# Side-chain requirements of a minibinder against a chorismate mutase family protein

The target is a chorismate mutase family protein from the Terrabacteria group: MPVGNTAPLEALRGELDRIDEQLLDIIRRRIECCVRIADHKRENGVPMMQPHRIGIVQQRAAEYGAAHHVDRDFLRRLYEVIIEETCRVEDLVIAGDIAFPATGGGSIPE

The starting design is a 65-residue minibinder: SREREMARRMFIRRQFLKFFREYGSADMSDEEFERLMRRFIEYMEEEFGVVFSLEELKDITPNMN

Computed backbone of the complex, before any changes:
Amino acid sequence: MPVGNTAPLEALRGELDRIDEQLLDIIRRRIECCVRIADHKRENGVPMMQPHRIGIVQQRAAEYGAAHHVDRDFLRRLYEVIIEETCRVEDLVIAGDIAFPATGGGSIPE
Amino acid sequence: SREREMARRMFIRRQFLKFFREYGSADMSDEEFERLMRRFIEYMEEEFGVVFSLEELKDITPNMN
Repeated sequence: MPVGNTAPLEALRGELDRIDEQLLDIIRRRIECCVRIADHKRENGVPMMQPHRIGIVQQRAAEYGAAHHVDRDFLRRLYEVIIEETCRVEDLVIAGDIAFPATGGGSIPE
Repeated sequence: SREREMARRMFIRRQFLKFFREYGSADMSDEEFERLMRRFIEYMEEEFGVVFSLEELKDITPNMN
């Protein structure tokens, strides 16, 4: 075959593009969920620091890596980046610098 | 300034997550975790000259779900 059969490669690239879209959307959804959790804690007087949750998330990532052939240290570092960004967004929301979308909060014209 | 305050919070938070990865665990008791936080406060002063209280750290640290 000339310069290779590119149809299988293009199909794999399409699959990768769909996976990347899902990855980005999941990260966004995770941040939004964590902001809603933080709002709930503030509204109900739940302590904002819950140390067991930090360890649980990190341990789950490491266990997933061990079970699924993804480097454990990579997954721990990945979650550190995700958590750091999540907390940055929470700080901005609390300060009133941005509004984070609330699920089902859209306005209906009257 | 607000920007300097947020940058300071981000730096402390980033260092804490790395510190917890090295020295923390999911199975820590509340007492063990408080000791970890106090060790981190000392580490930050020694390594970076950054000073803050335990109460400030509790307000700054990531709120993990």

The site is largely helical. The binder's first helix follows a target stretch bearing the acidic Glu80, Glu84 and Asp91 and the nonpolar Ile83 and Cys87. Its other two helices meet the target loop around Met49, and its C-terminal tail lies near target Lys41 and Arg53.

Every structure and binding outcome described here is computed, not measured. Each trial mutates the baseline, the best binder design so far, which is replaced only when a variant is predicted to improve on it.

## The first helix and neighboring contacts

In trial 1, R2E, R13L, L17K and R21A are together likely to be highly detrimental to binding. The variant has no reliable pose. In the baseline, these first-helix arginines pair with target Asp97, Asp91 and Glu80, respectively, while binder Leu17 rests against target Ile83. Lost charge pairing and a charge in a nonpolar contact could both contribute.

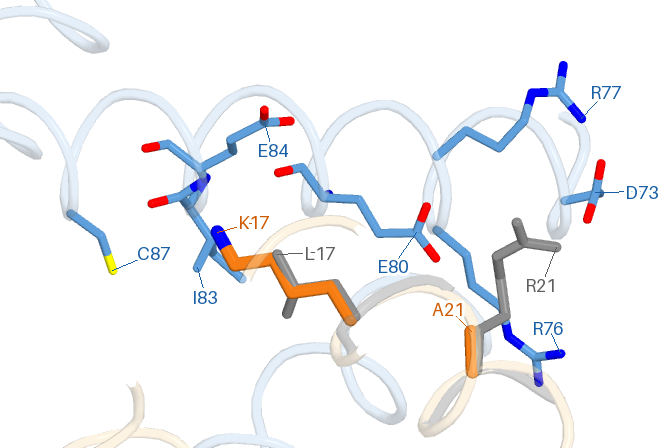
L17K and R21A near target Glu80 and Ile83, with old side chains gray, new ones orange and target residues blue. Here and below, any dashes link polar atoms that lie close in one sampled model; the description keeps to bonds found in a majority of the models.

Once P62H is made in trial 2, the predicted interaction is about as strong as the baseline's. This third-helix position leaves target Ile83 and Cys87 for Met48 and Gln50, hydrogen-bonding to the latter through its backbone. Binder Met37 and Lys58 lose target Met49, so gains and losses may cancel.

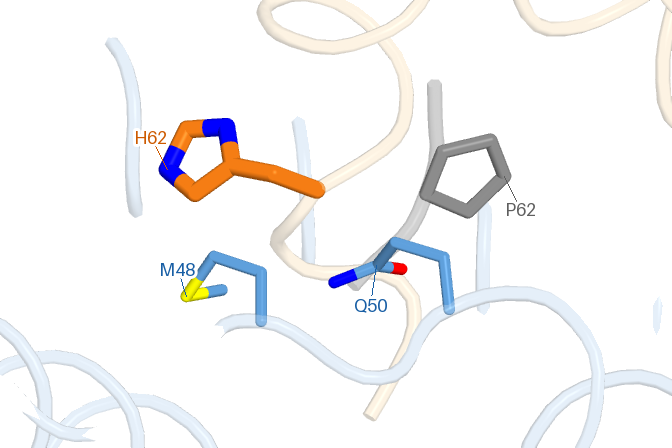
P62H with target Met48 and Gln50.

The variant of trial 3, with R13N, F16R, K18G and A26V, looks like a far worse binder in the prediction. No dependable pose emerges. Asparagine cannot keep binder Arg13's salt bridge, arginine is a poor substitute for Phe16 against target Ile54, and glycine may destabilize the helix. Valine also adds bulk to the binder loop beside target Gly55.

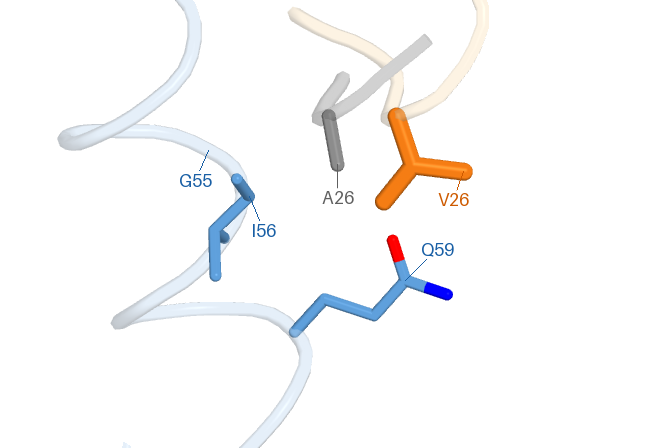
A26V near target Gly55, Ile56 and Gln59.

Trial 4 combines M6K, R9Y, R21Y and M28F, which are expected to harm binding severely. The binder's placement becomes uncertain. The tyrosines remove the charges that paired with target Asp91 and Glu80, and lysine replaces a methionine lying against target Leu92. Binder loop residue 28 used its backbone to bond to target His52, so the effect of phenylalanine is unclear.

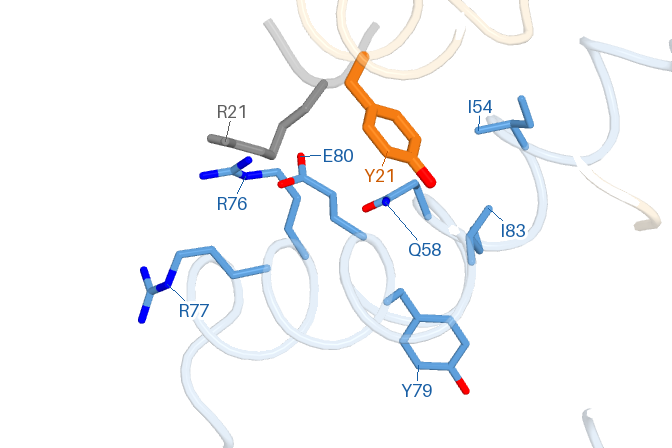
R21Y among target Gln58, Arg76 and Glu80.

## The tail and the flanking contacts

With F33I and M64I in trial 5, the modelled interaction is essentially preserved. In the second helix, binder Ile33 keeps target Pro51 and exchanges Met49 for His52. In the tail, Ile64 keeps target Arg53 and Ile54 but loses Val57 and Ile83, and binder Asn65 loses its backbone bond to target Arg53. Both positions appear to tolerate another hydrophobic shape.

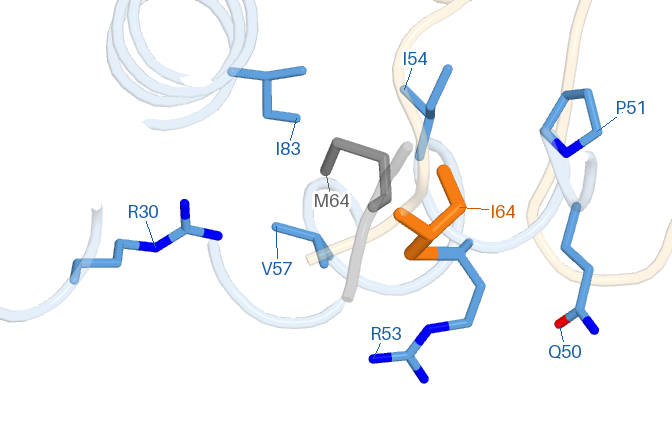
M64I with target Arg53, Ile54, Val57 and Ile83.

In trial 6, the R21F and N65D variant is predicted to bind neither better nor worse than the baseline. Binder Phe21 gives up the salt bridge to target Glu80 but lies against that residue and Arg76, bonding to Gln58 through its backbone. Binder Asp65 gains salt bridges to target Lys41 and Arg53. The tail's gains may offset the helix's loss.

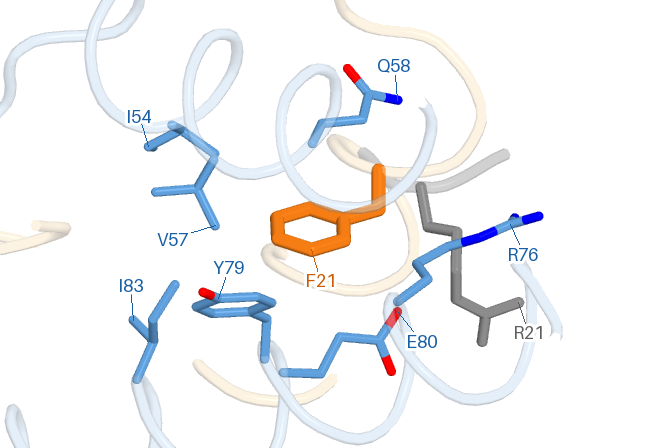
R21F near target Gln58, Arg76 and Glu80.

R4L and K58E, in trial 7, are likely to be neutral for binding. First-helix position 4 makes no lasting target contact with either side chain. In the third helix, Glu58 only grazes the target Met49 that lysine lay against, suggesting that this contact matters little.

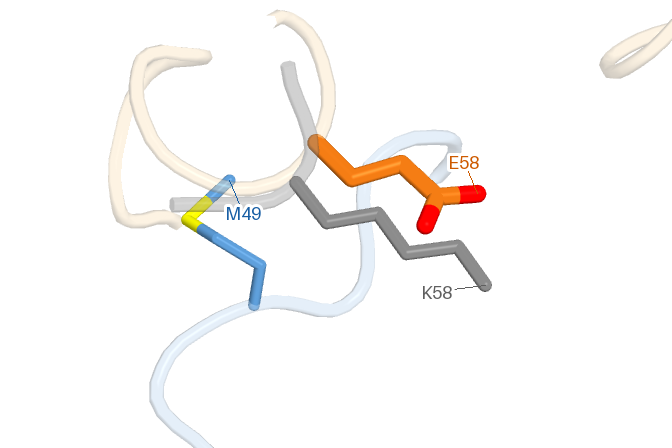
K58E beside target Met49.

## Around target Glu84 and Asp91

Once M10Q is made in trial 8, the predicted interaction is strengthened. Like methionine, this first-helix glutamine lies against target Arg88, but it also touches Glu84 and hydrogen-bonds to its backbone. An amide of similar length plausibly suits this polar surface better, although binder Met37 loosens from target Met49. M10Q enters the baseline.

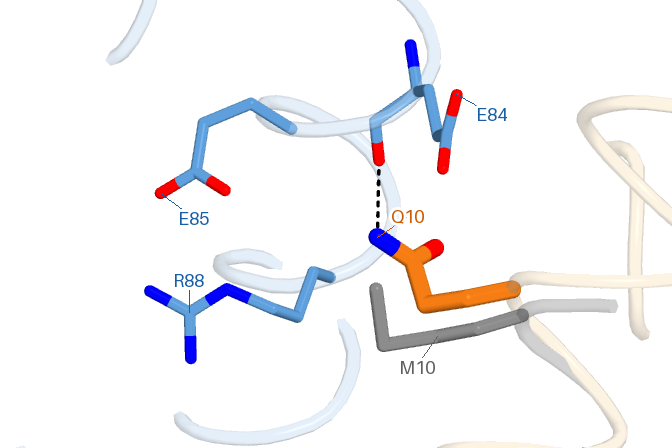
M10Q with target Glu84, Glu85 and Arg88.

The variant of trial 9, carrying R9E, R14W, K18D and F33A, is modelled as a much poorer binder. It finds no convincing pose. Binder Glu9 and Asp18 bring negative charge toward target Asp91 and Glu80, tryptophan removes the salt bridge to target Glu84, and alanine strips away the ring that covered target Met49 and Pro51.

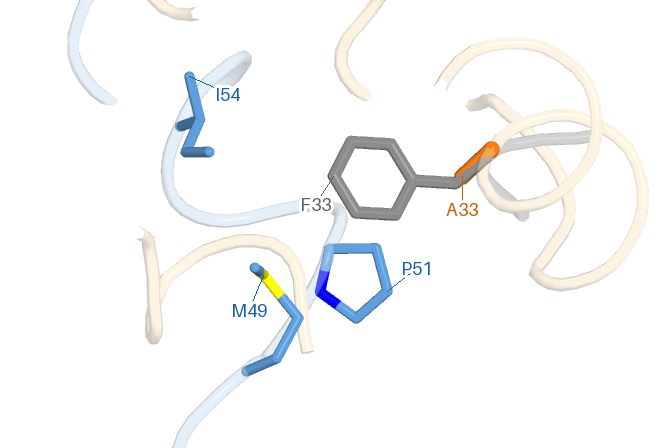
F33A near target Met49, Pro51 and Ile54.

In trial 10, M6D, R14T, F33M and P62I are expected to be strongly detrimental. The complex cannot be placed reliably. Binder Asp6 would face target Asp91, and Thr14 cannot form arginine's salt bridge to target Glu84. The other mutations keep nonpolar side chains by target Met49 and Cys87, making the charge changes the likelier culprits.

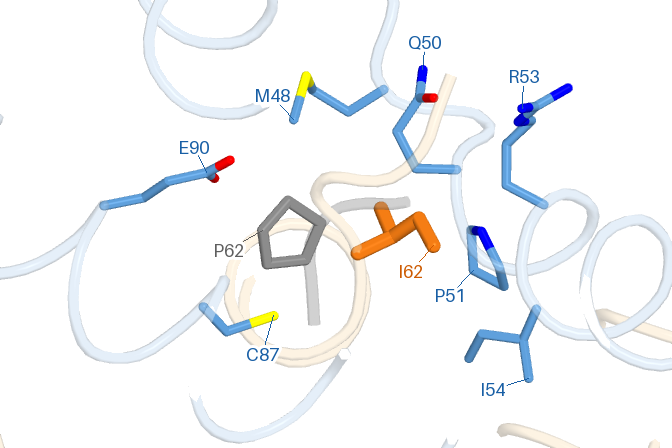
P62I among target Met48, Gln50, Cys87 and Glu90.

With R13E and R14K in trial 11, the computed interaction is badly undermined. No trustworthy pose remains. Binder Arg13 lay over target Cys87 and paired with Asp91, which glutamate should repel. Lysine keeps the positive charge facing target Glu84, so the reversal is the more probable cause, though neither mutation is tested alone.

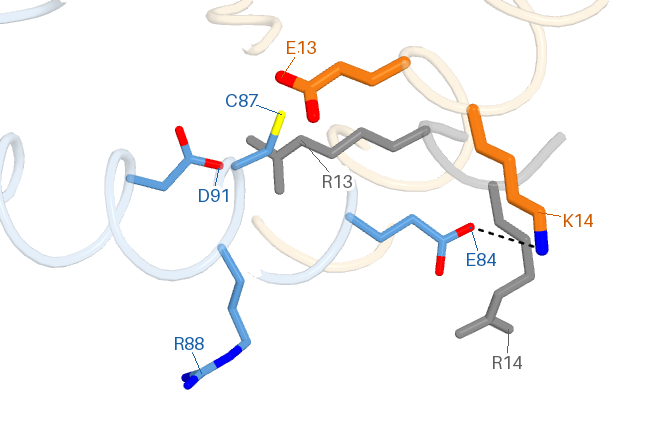
R13E and R14K facing target Glu84, Cys87 and Asp91.

The trial 12 variant, with R2Q, R9Q, R21E and T61A, looks far weaker than the baseline in the prediction. Its pose is unresolved. The glutamines cannot keep salt bridges to target Asp97 and Asp91, and Glu21 sets like charge against target Glu80. Third-helix Thr61 only brushed target Met49, so its loss probably matters less.

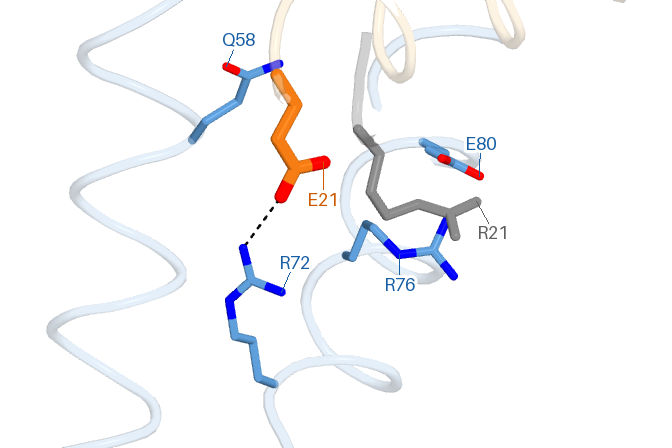
R21E near target Arg76 and Glu80.

## The C-terminal end and the binder's loops

In trial 13, R13S, K18R, N63T and M64Y are likely to impair binding greatly. The model settles on no credible arrangement. Binder Arg13 is again lost, while K18R conserves charge at the interface's edge. In the tail, threonine may forfeit Asn63's hydrogen bond to target Lys41, and tyrosine may crowd target Ile54 and Ile83.

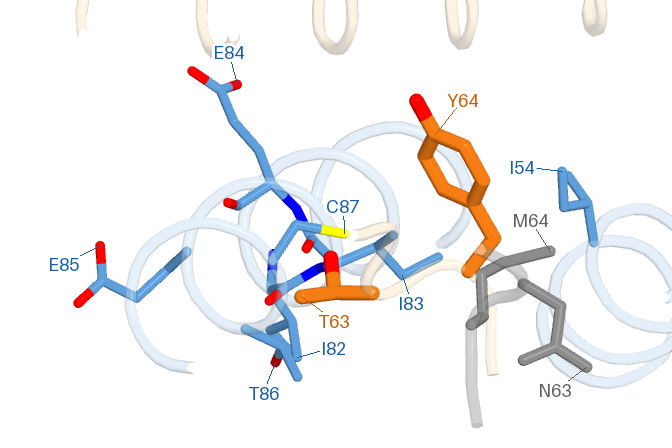
N63T and M64Y near target Ile54, Ile83 and Cys87.

Once M37L, P62H, N63D and N65Q are made in trial 14, the modelled interaction is stronger. Binder His62 leaves target Cys87 and hydrogen-bonds to Lys41 and the Val46 backbone. Binder Asp63 trades the bond to target Lys41 for a salt bridge to Arg42, despite approaching Glu90. Gln65 settles against target Arg53, while second-helix Leu37 makes no persistent contact.

P62H alone was neutral on the earlier baseline, so the gain may reflect a joint rearrangement of the tail. All four mutations are carried forward.

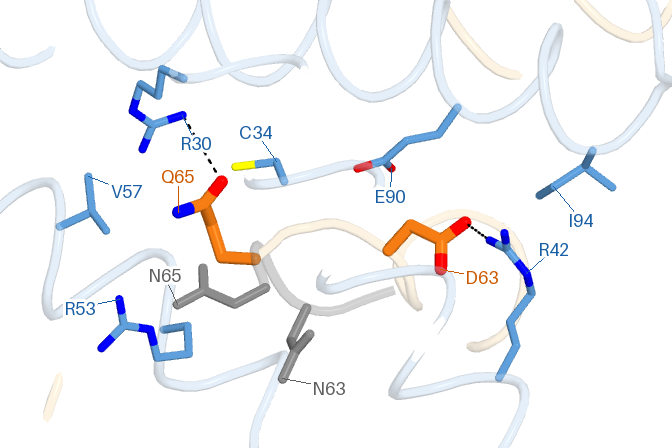
N63D and N65Q near target Arg42, Arg53 and Glu90.

The M6L and A26P variant of trial 15 is predicted to be a better binder than the baseline. Leu6 keeps target Asp91 but loses Leu92, and Pro26 keeps target Gly55 but loses Ile56. Elsewhere, binder Asp59 gains a salt bridge and a backbone hydrogen bond to target Arg42, although binder Arg9 also nears that positive charge. Leucine may favor the helix and proline stiffen the loop, but their contacts do not explain the gain. Both join the baseline.

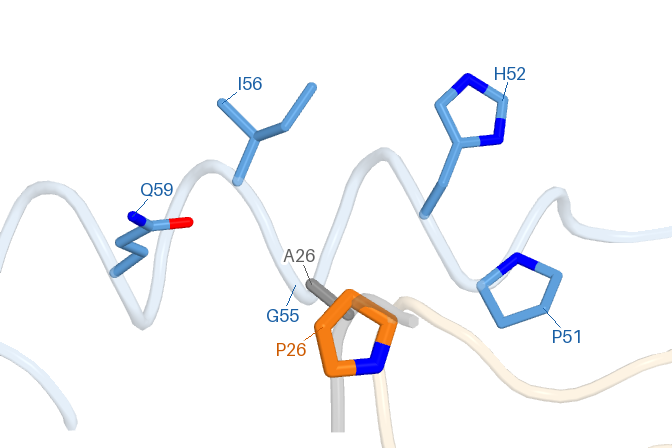
A26P near target Gly55 and Ile56.

In trial 16, R9H, P26Y, F33L and D63M are expected to be very damaging to binding. No pose is well supported. Largely uncharged histidine and nonpolar methionine would give up the salt bridges to target Asp91 and Arg42. Tyrosine adds bulk by target Gly55, and leucine offers less surface to target Met48, Met49 and Pro51.

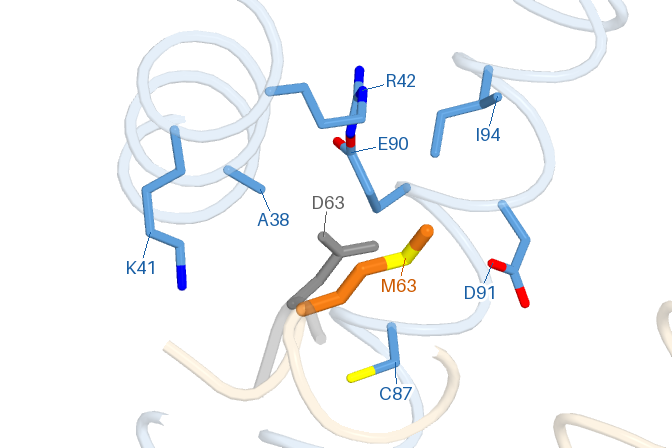
D63M among target Ala38, Arg42 and Glu90.

With L6W and Q65E in trial 17, the predicted interaction is sharply weakened. Binder Trp6 shifts from target Asp91 to Leu92, while Glu65 trades contact with target Cys34 and Ile37 for salt bridges to Lys41 and Arg53. Binder Phe16 and Phe33 lose target Met49 and Met48, respectively. An acidic residue 65 was tolerated in trial 6, so tryptophan's bulk is a plausible but unproven cause.

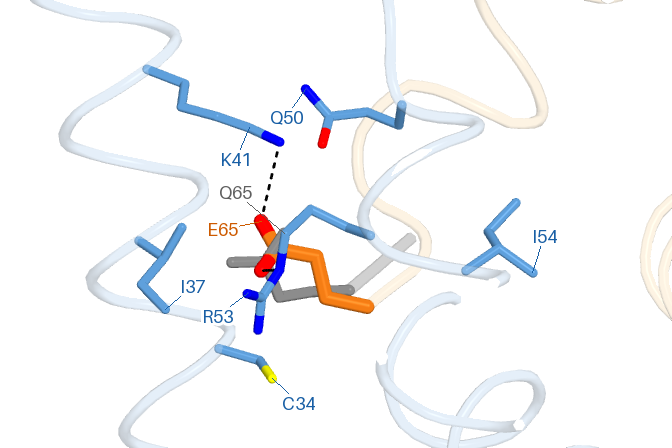
Q65E with target Cys34, Ile37, Lys41 and Arg53.

In trial 18, the R13Y, P26A, H62A and Q65N variant is modelled as a far worse binder. It lacks a dependable pose. Positions 26 and 65 revert to their starting residues, tyrosine removes the salt bridge to target Asp91, and Ala62 cannot reproduce histidine's side-chain bond to the target Val46 backbone.

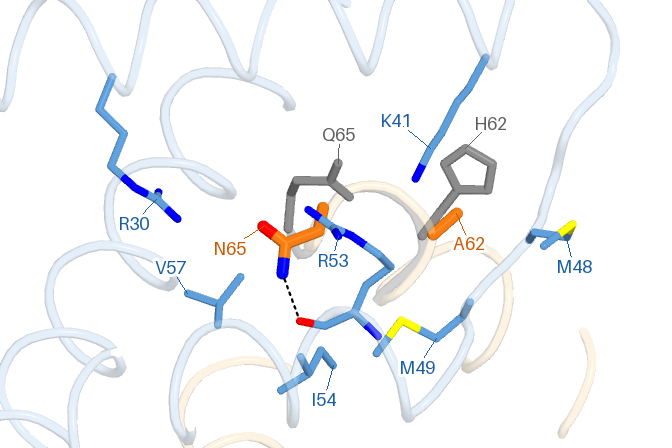
Q65N and H62A near target Arg30, Lys41, Met48 and Arg53.

## What the target asks of a binder

The best design, from trial 15, carries M6L, M10Q, A26P, M37L, P62H, N63D and N65Q. It has a confidently modelled interface and is predicted to bind far better than the starting design.

Its sequence is: SRERELARRQFIRRQFLKFFREYGSPDMSDEEFERLLRRFIEYMEEEFGVVFSLEELKDITHDMQ

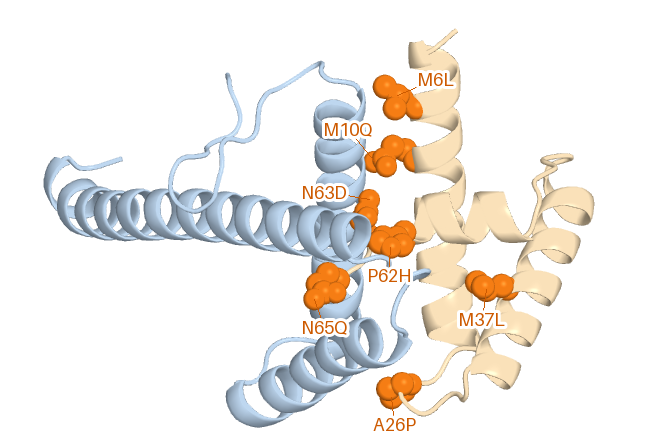
The final complex, with the target pale blue, the binder pale orange and mutated side chains as orange spheres.

The predictions favor a positively charged first helix, with binder Arg9 and Arg13 facing target Asp91, Arg14 facing Glu84, and Arg2 facing Asp97. Every variant replacing one of these fared much worse, though always with other mutations present. Position 21 accepts arginine or, alongside N65D, phenylalanine. Glutamine at position 10 is the only individually demonstrated improvement in predicted binding.

The favored design keeps hydrophobic side chains at binder positions 16, 17, 20, 33 and 64, covering target Met49, Pro51, Ile54 and Ile83. Its C-terminal end is more polar, with His62 at target Lys41 and Val46, Asp59 and Asp63 at Arg42, and Gln65 at Arg53.

The predictions argue against acidic residues facing the target's acidic helix, charges in the hydrophobic contacts and, more tentatively, aromatic bulk at binder positions 6 and 26. Extra salt bridges at the tail's tip do not guarantee better predicted binding.